Designing a minibinder against a DUF1273 protein

The target is a DUF1273 domain-containing protein from an Oscillospiraceae bacterium.

Target sequence: MVCTFFGHSNTPYTIKATLKTILIDLIENKKVNMFYVGNEGSFDRMARDLLKELKTTHRINYYVVLAYIPQKSDDNDYTDSIYFDELNSKPHRVRIVERNKLMINKSDVVVTYVTHITGGASEFKALAERKGKIVINVSKF

Starting binder: MSLEEMEAELVERVDELEAEFPPDAARELDRIFNHGIIRYVTADPDDDGTPEAVAEQRAILAELRREIDEFARAVGAQ

Backbone model:
Amino acid sequence: MVCTFFGHSNTPYTIKATLKTILIDLIENKKVNMFYVGNEGSFDRMARDLLKELKTTHRINYYVVLAYIPQKSDDNDYTDSIYFDELNSKPHRVRIVERNKLMINKSDVVVTYVTHITGGASEFKALAERKGKIVINVSKF
Amino acid sequence: MSLEEMEAELVERVDELEAEFPPDAARELDRIFNHGIIRYVTADPDDDGTPEAVAEQRAILAELRREIDEFARAVGAQ
Repeated sequence: MVCTFFGHSNTPYTIKATLKTILIDLIENKKVNMFYVGNEGSFDRMARDLLKELKTTHRINYYVVLAYIPQKSDDNDYTDSIYFDELNSKPHRVRIVERNKLMINKSDVVVTYVTHITGGASEFKALAERKGKIVINVSKF
Repeated sequence: MSLEEMEAELVERVDELEAEFPPDAARELDRIFNHGIIRYVTADPDDDGTPEAVAEQRAILAELRREIDEFARAVGAQ
């Protein structure tokens, strides 16, 4: 199974231990072995850091899904990153939103940190629910 | 006008306004646009293109255009 993530950009790091427990359960008991994670804030960063750690002890793969192709002068490490070619037909200004929809469409499970009904994370959580995905909201733990 | 043409025209208008707006107004314009685009993209969750979904998406883009025009007038009136 495949999992992706949406959370508020200012998600508190105090939830990291709970998130790790949820990810281990998904890997071991729900047979999740592929993860797509964004690069837009603290929840995404927490998820990426945990997946990098868990890859050393579990048979999983993960990708940081880019909305834009990196510039050559960029010094960042992109060895764990991918870009969906479906975005090439989309205007640059809408690619983050389209990337997020693609991550949901390619996933069976969506792990969220959503504490309020406003903002992008809440909207994508609602989309995942409407599409019948398994939604696990970390803020409910 | 097709949904694709409506979207492209709206992106072009946002690009033009952003280039002329002061930084705080450009950030608010971006917030308005992104919220509307999320609504537009999620209105056809399975990408089915049904007449009902297309009609909703057309209404969302029309509403977003009005919101952007109203915001642009407010910025220009200052």

Every structure and binding outcome here comes from computation rather than experiment.

Is it true that the E7V, E18D, I38T variant is predicted to bind more poorly than the starting design? No, it is predicted to bind more strongly. In the binder's first helix, Glu7 sat near the like charge of target Glu98, and valine removes that likely repulsion. Asp18 keeps the salt bridge to target Arg93. In the second helix, the smaller Thr38 still rests on target Glu123 and Phe124 but leaves Val97. Charge relief may explain the gain, though no mutation is tested alone. This variant becomes the template, the design on which further mutations are made.

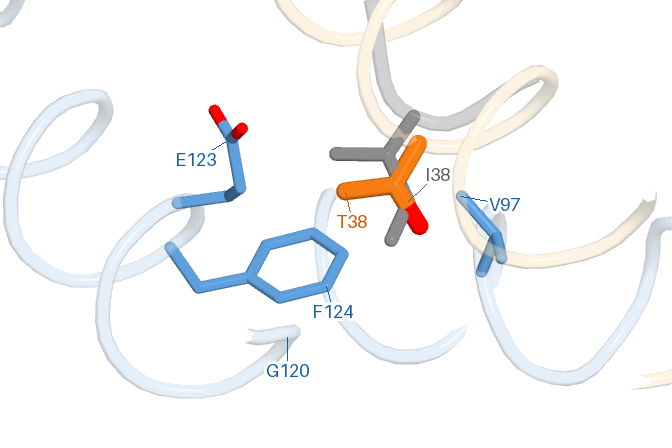
I38T beside target Val97, Gly120, Glu123 and Phe124, with the old side chain gray, the new one orange and target residues blue. Here and below, any dashes link polar atoms that lie close in one sampled model; only those that persist from model to model count as bonds in the text.

Can you tell whether V14Q, D46P and D47N improve or worsen predicted binding? Neither; they look neutral. Gln14 lies against target Arg93 as valine did. Pro46 and the loop residue Asn47 give up salt bridges to target Lys131 and Lys101, respectively. New packing elsewhere may compensate, or those bridges may be worth little. The template stays.

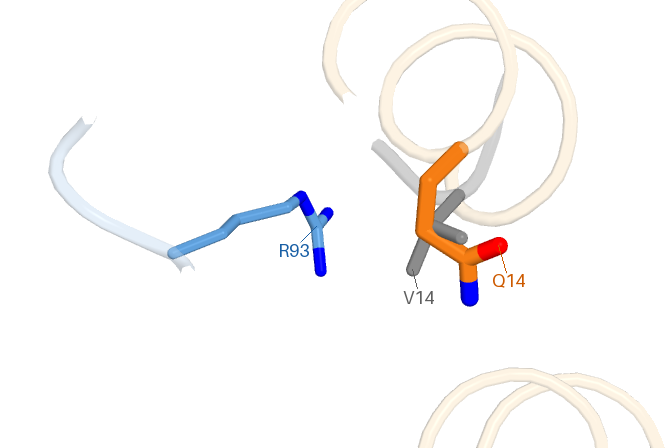
V14Q beside target Arg93.

Assuming the D15S, T42S, D46N variant were built, would it beat the template? Probably not; it is predicted to fall short. At binder positions 15 and 46, salt bridges to target Arg93 and Lys131 become hydrogen bonds. Thr42 packed against target Phe124 and Leu127, whereas serine, a methyl group smaller, only grazes Leu127 and Arg130. Since losing the Lys131 bridge was just tolerated, suspicion falls more on positions 15 and 42.

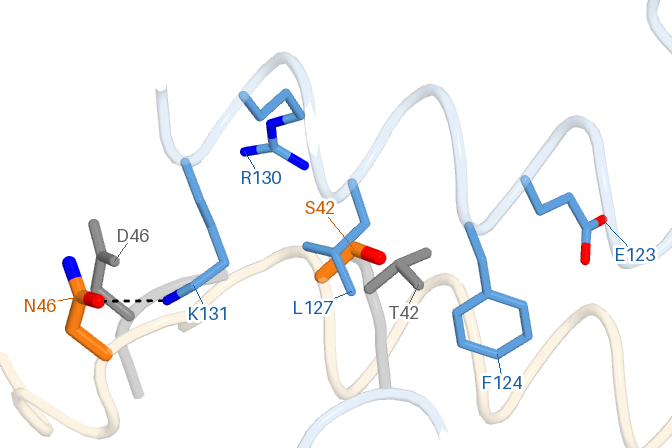
T42S and D46N with target Glu123, Phe124, Leu127, Arg130 and Lys131.

Does predicted binding rise after H35L and D46E? Yes, it rises. Binder His35 only brushed target Glu123, while leucine settles against target Gly119, where the lack of a side chain leaves backbone accessible. The longer Glu46 keeps the bridge to target Lys131, and binder Arg39 gains one to Glu123. The added packing and charge pairing plausibly both help, and this variant becomes the template.

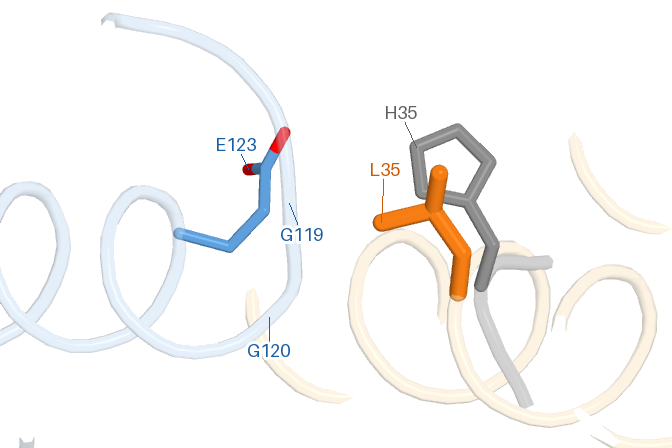
H35L with target Gly119, Gly120 and Glu123.

Is the L35H, T42V, E46D variant expected to bind less or more avidly than the template? Less avidly. Two mutations undo the last step, and the binder's Gly119 contact and Arg39 bridge disappear. Val42 resembles threonine in shape and keeps target Leu127 and a backbone hydrogen bond to Arg130, but loses Phe124. The reversions could account for the decline, so we learn little about valine itself.

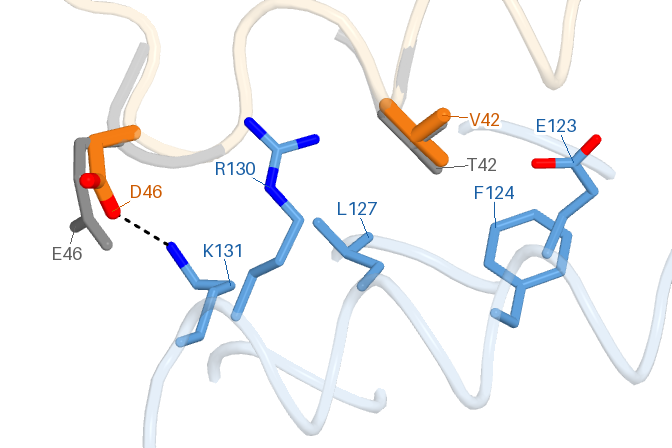
T42V and E46D with target Glu123, Phe124, Leu127, Arg130 and Lys131.

Do F33I, V41L and D44P reduce the binder's modelled hold on the target? Yes, greatly, and no reliable bound structure emerges. In the template, Phe33 covers target Arg93 and Val94, Val41 fits against target Val97 and Lys101, and Asp44 makes a backbone hydrogen bond with Lys101. Reshaping two packing residues could spoil the fit, and proline could distort the second helix, but we cannot separate these effects.

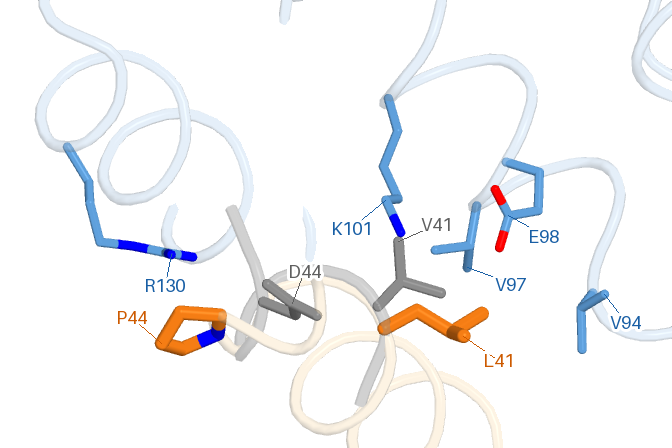
V41L and D44P with target Val94, Val97, Glu98, Lys101 and Arg130.

Would you agree with a colleague who expects V11A, D30E and F33E to weaken binding? The prediction sides with your colleague. Ala11 still touches target Arg93, but Glu30 loses the bridge that aspartate made to it. Glu33 forms its own bridge to Arg93, giving up the ring's packing on Arg93 and Val94, while binder Asp18 loses its bridge. Another acid seems to rearrange the pairing around this arginine without adding to it.

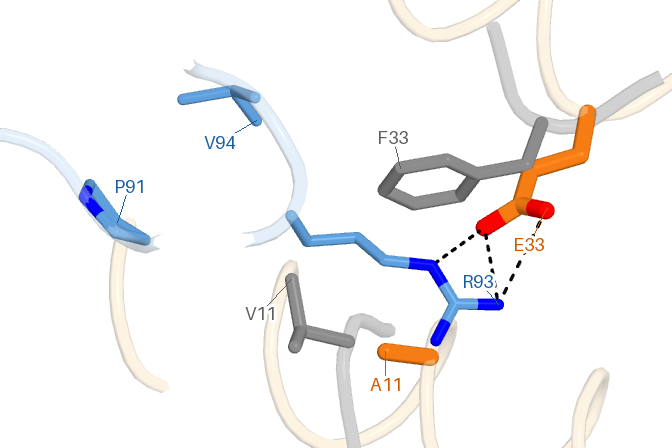
V11A and F33E with target Pro91, Arg93 and Val94.

Do V11A, V14A and P45M improve or worsen predicted binding? They improve it. Ala11 shifts from target Arg93 to Pro91, and Ala14 still meets Arg93. Where proline packed only on target Leu127, the long, flexible Met45 also reaches Lys101, Ile104 and Lys131. Binder Asp44 now forms a salt bridge with Lys101, although some backbone hydrogen bonds go. Methionine's wider nonpolar contact is a likely contributor, though the alanines may help too. This is the new template.

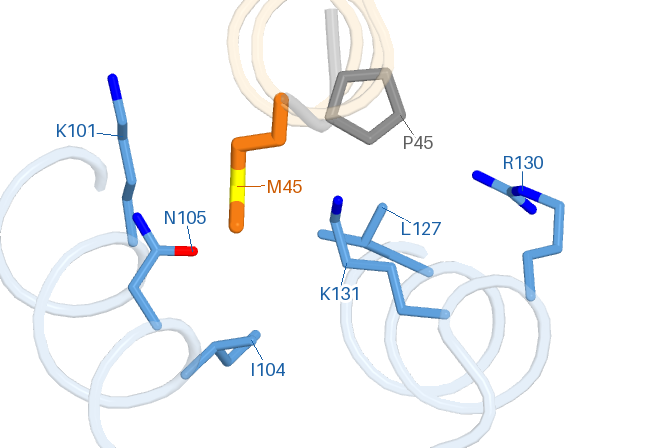
P45M with target Lys101, Ile104, Asn105, Leu127, Arg130 and Lys131.

If we built the D18E, I37Q, D44E variant, would it beat the template? Probably not; they are predicted to be even. Glu18 keeps the bridge to target Arg93. Gln37 packs on target Val94 and Val97 as isoleucine did, adding a hydrogen bond to the Val94 backbone. Glu44 keeps its bridge to target Lys101 but approaches the like charge of Glu98. Gains and costs may cancel, and the template stays.

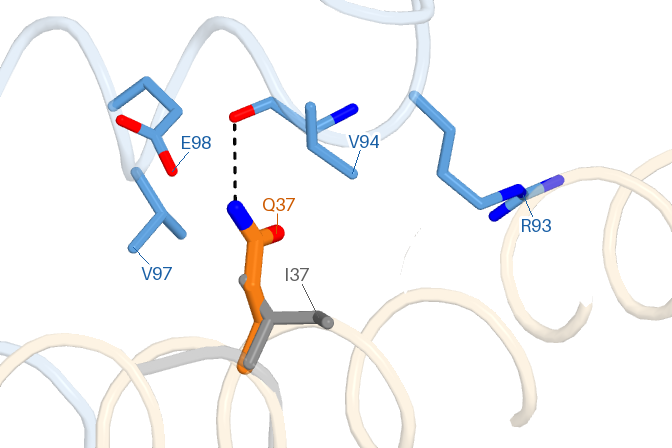
I37Q with target Arg93, Val94, Val97 and Glu98.

Does computed binding rise after A11K and D18A? No, it falls sharply, leaving no trustworthy model of the complex. Binder Ala11 sat against target Pro91, and Asp18 paired with target Arg93. Adding a long, positive side chain near that arginine while removing one of its acidic partners probably works against both fit and charge.

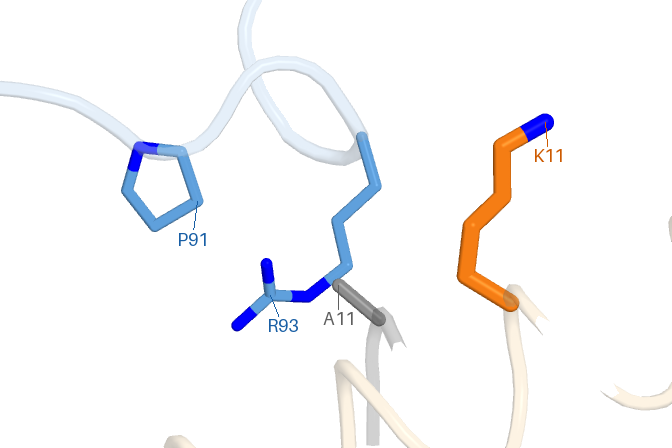
A11K with target Pro91 and Arg93.

Should the A14W, V41E variant bind less or more avidly than the template? Far less avidly, by prediction, and its position on the target is uncertain. Tryptophan may be too bulky where Ala14 met target Arg93. Glu41 puts a charge where valine packed on target Val97 and Lys101, close to acidic Glu98. Either could be responsible.

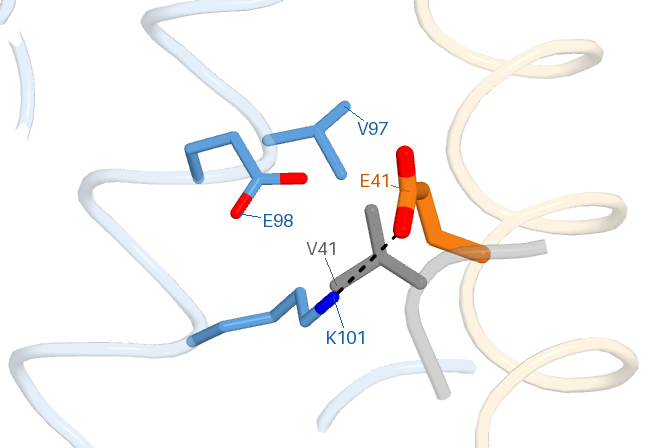
V41E with target Val97, Glu98 and Lys101.

May I ask whether N34D, Y40F and D44Q loosen the predicted hold? No, it is about the same. Binder residue 34 only skims target Arg93 and Val97 in either form, and neither ring at position 40 makes a lasting contact. Gln44 replaces the salt bridge to target Lys101 with a hydrogen bond, suggesting that a neutral polar partner suffices there. We keep the template.

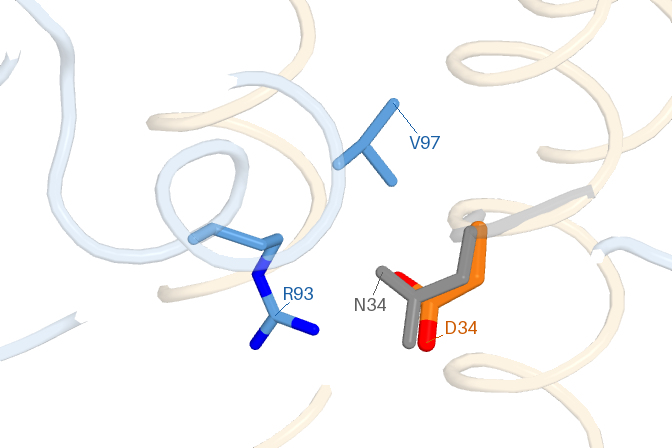
N34D with target Arg93 and Val97.

Is it true that the D15Y, T38H variant is predicted to bind more poorly than the template? Yes, much more poorly, with no dependable docked arrangement. Tyrosine removes the charge that paired Asp15 with target Arg93. Histidine brings a ring where Thr38 nestled against target Gly120, Glu123 and Phe124. Lost attraction and crowding are both plausible causes.

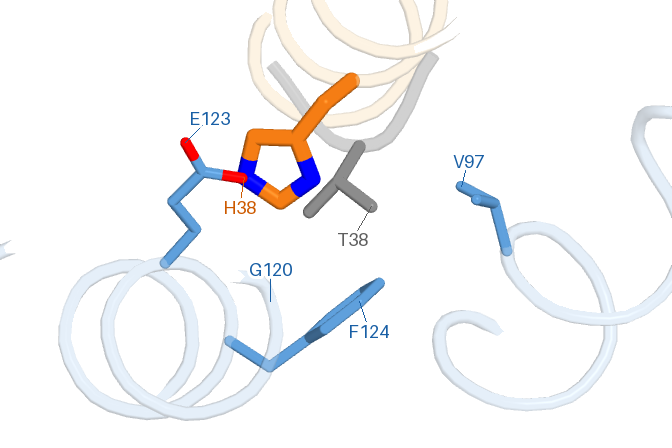
T38H with target Val97, Gly120, Glu123 and Phe124.

Can you tell whether F33Y, L35Q and R39Q help or harm predicted binding? They harm it considerably. Tyr33 keeps the packing on target Arg93 and Val94. Gln35, however, leaves target Gly119, Gln39 loses the salt bridge to target Glu123, and binder Thr38 parts from Gly120. The visible losses cluster on this patch, although the tyrosine's added hydroxyl may carry a cost too.

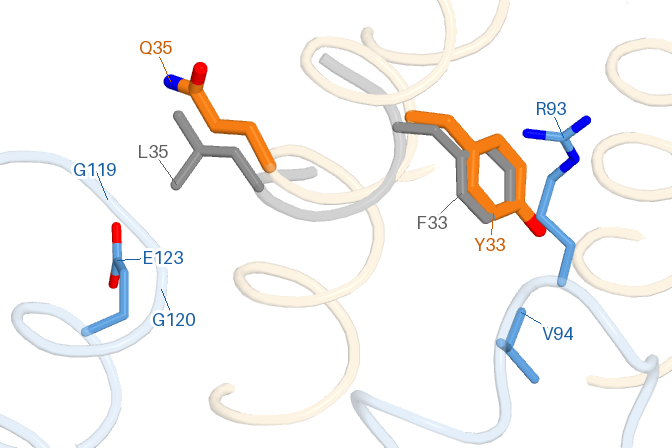
F33Y and L35Q with target Arg93, Val94, Gly119, Gly120 and Glu123.

Assuming the D15A, F33Y variant were made, would it outdo the template? Probably not; it is predicted to fall far short, and no credible binding mode appears. Ala15 cannot form aspartate's bridge to target Arg93, and Tyr33 again adds a polar group to the ring that covered Arg93 and Val94. Every replacement of Asp15 has come in a poorer variant, as has every replacement of Phe33, though always alongside other mutations.

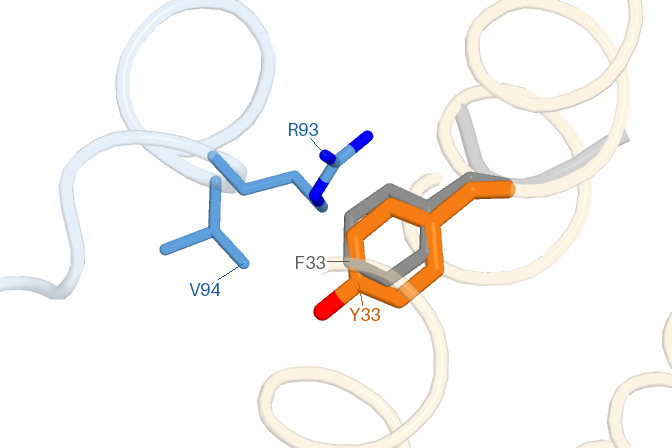
F33Y with target Arg93 and Val94.

Does predicted binding rise after A14E and D18L? No, it falls. Glu14 might seem a natural partner for target Arg93, yet it makes only glancing contact where alanine packed. Leu18 cannot keep aspartate's salt bridge, and the one from binder Asp30 goes too. Apparently an acid must be well placed to engage this arginine.

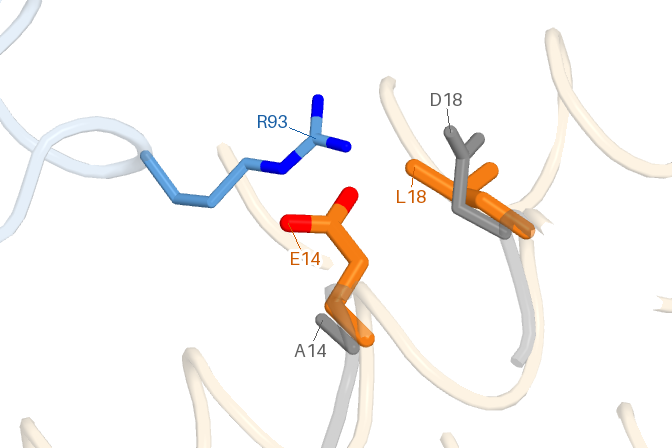
A14E and D18L beside target Arg93.

The best design overall is therefore the template we have kept, carrying E7V, V11A, V14A, E18D, H35L, I38T, P45M and D46E. It is predicted to bind far better than the starting design, with a confidently modelled interface.

Final binder: MSLEEMVAELAERADELDAEFPPDAARELDRIFNLGITRYVTADMEDDGTPEAVAEQRAILAELRREIDEFARAVGAQ

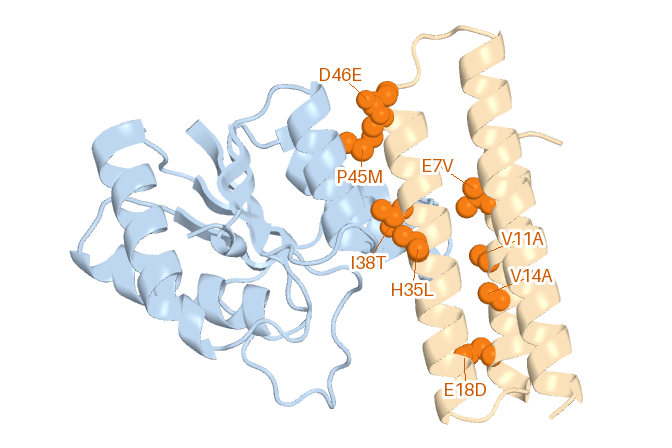
The whole final complex, with the target pale blue, the binder pale orange and side chains that differ from the start as orange spheres.

What, then, does this target want? The predictions favor surrounding its Arg93 with acids at binder positions 15, 18 and 30, with Phe33 covering Arg93 and Val94 and small residues at 11 and 14. Along the second helix, they favor leucine at 35 against target Gly119, a compact threonine at 38, Arg39 paired with target Glu123, and Ile37, Val41 and Thr42 packing across target Val94, Val97, Phe124 and Leu127. Glutamine also appears acceptable at 37. They favor methionine at 45 reaching target Ile104 and Leu127, an acid or amide at 44 for target Lys101, and glutamate at 46, which pairs with target Arg130 in the final model.

With the caution that mutations always came in groups, the predictions argue against removing acids around target Arg93, placing lysine at binder position 11, or keeping an acid at 7 near target Glu98. They also disfavor bulky rings at 14 and 38, a charge at 41, proline at 44, and replacing Phe33.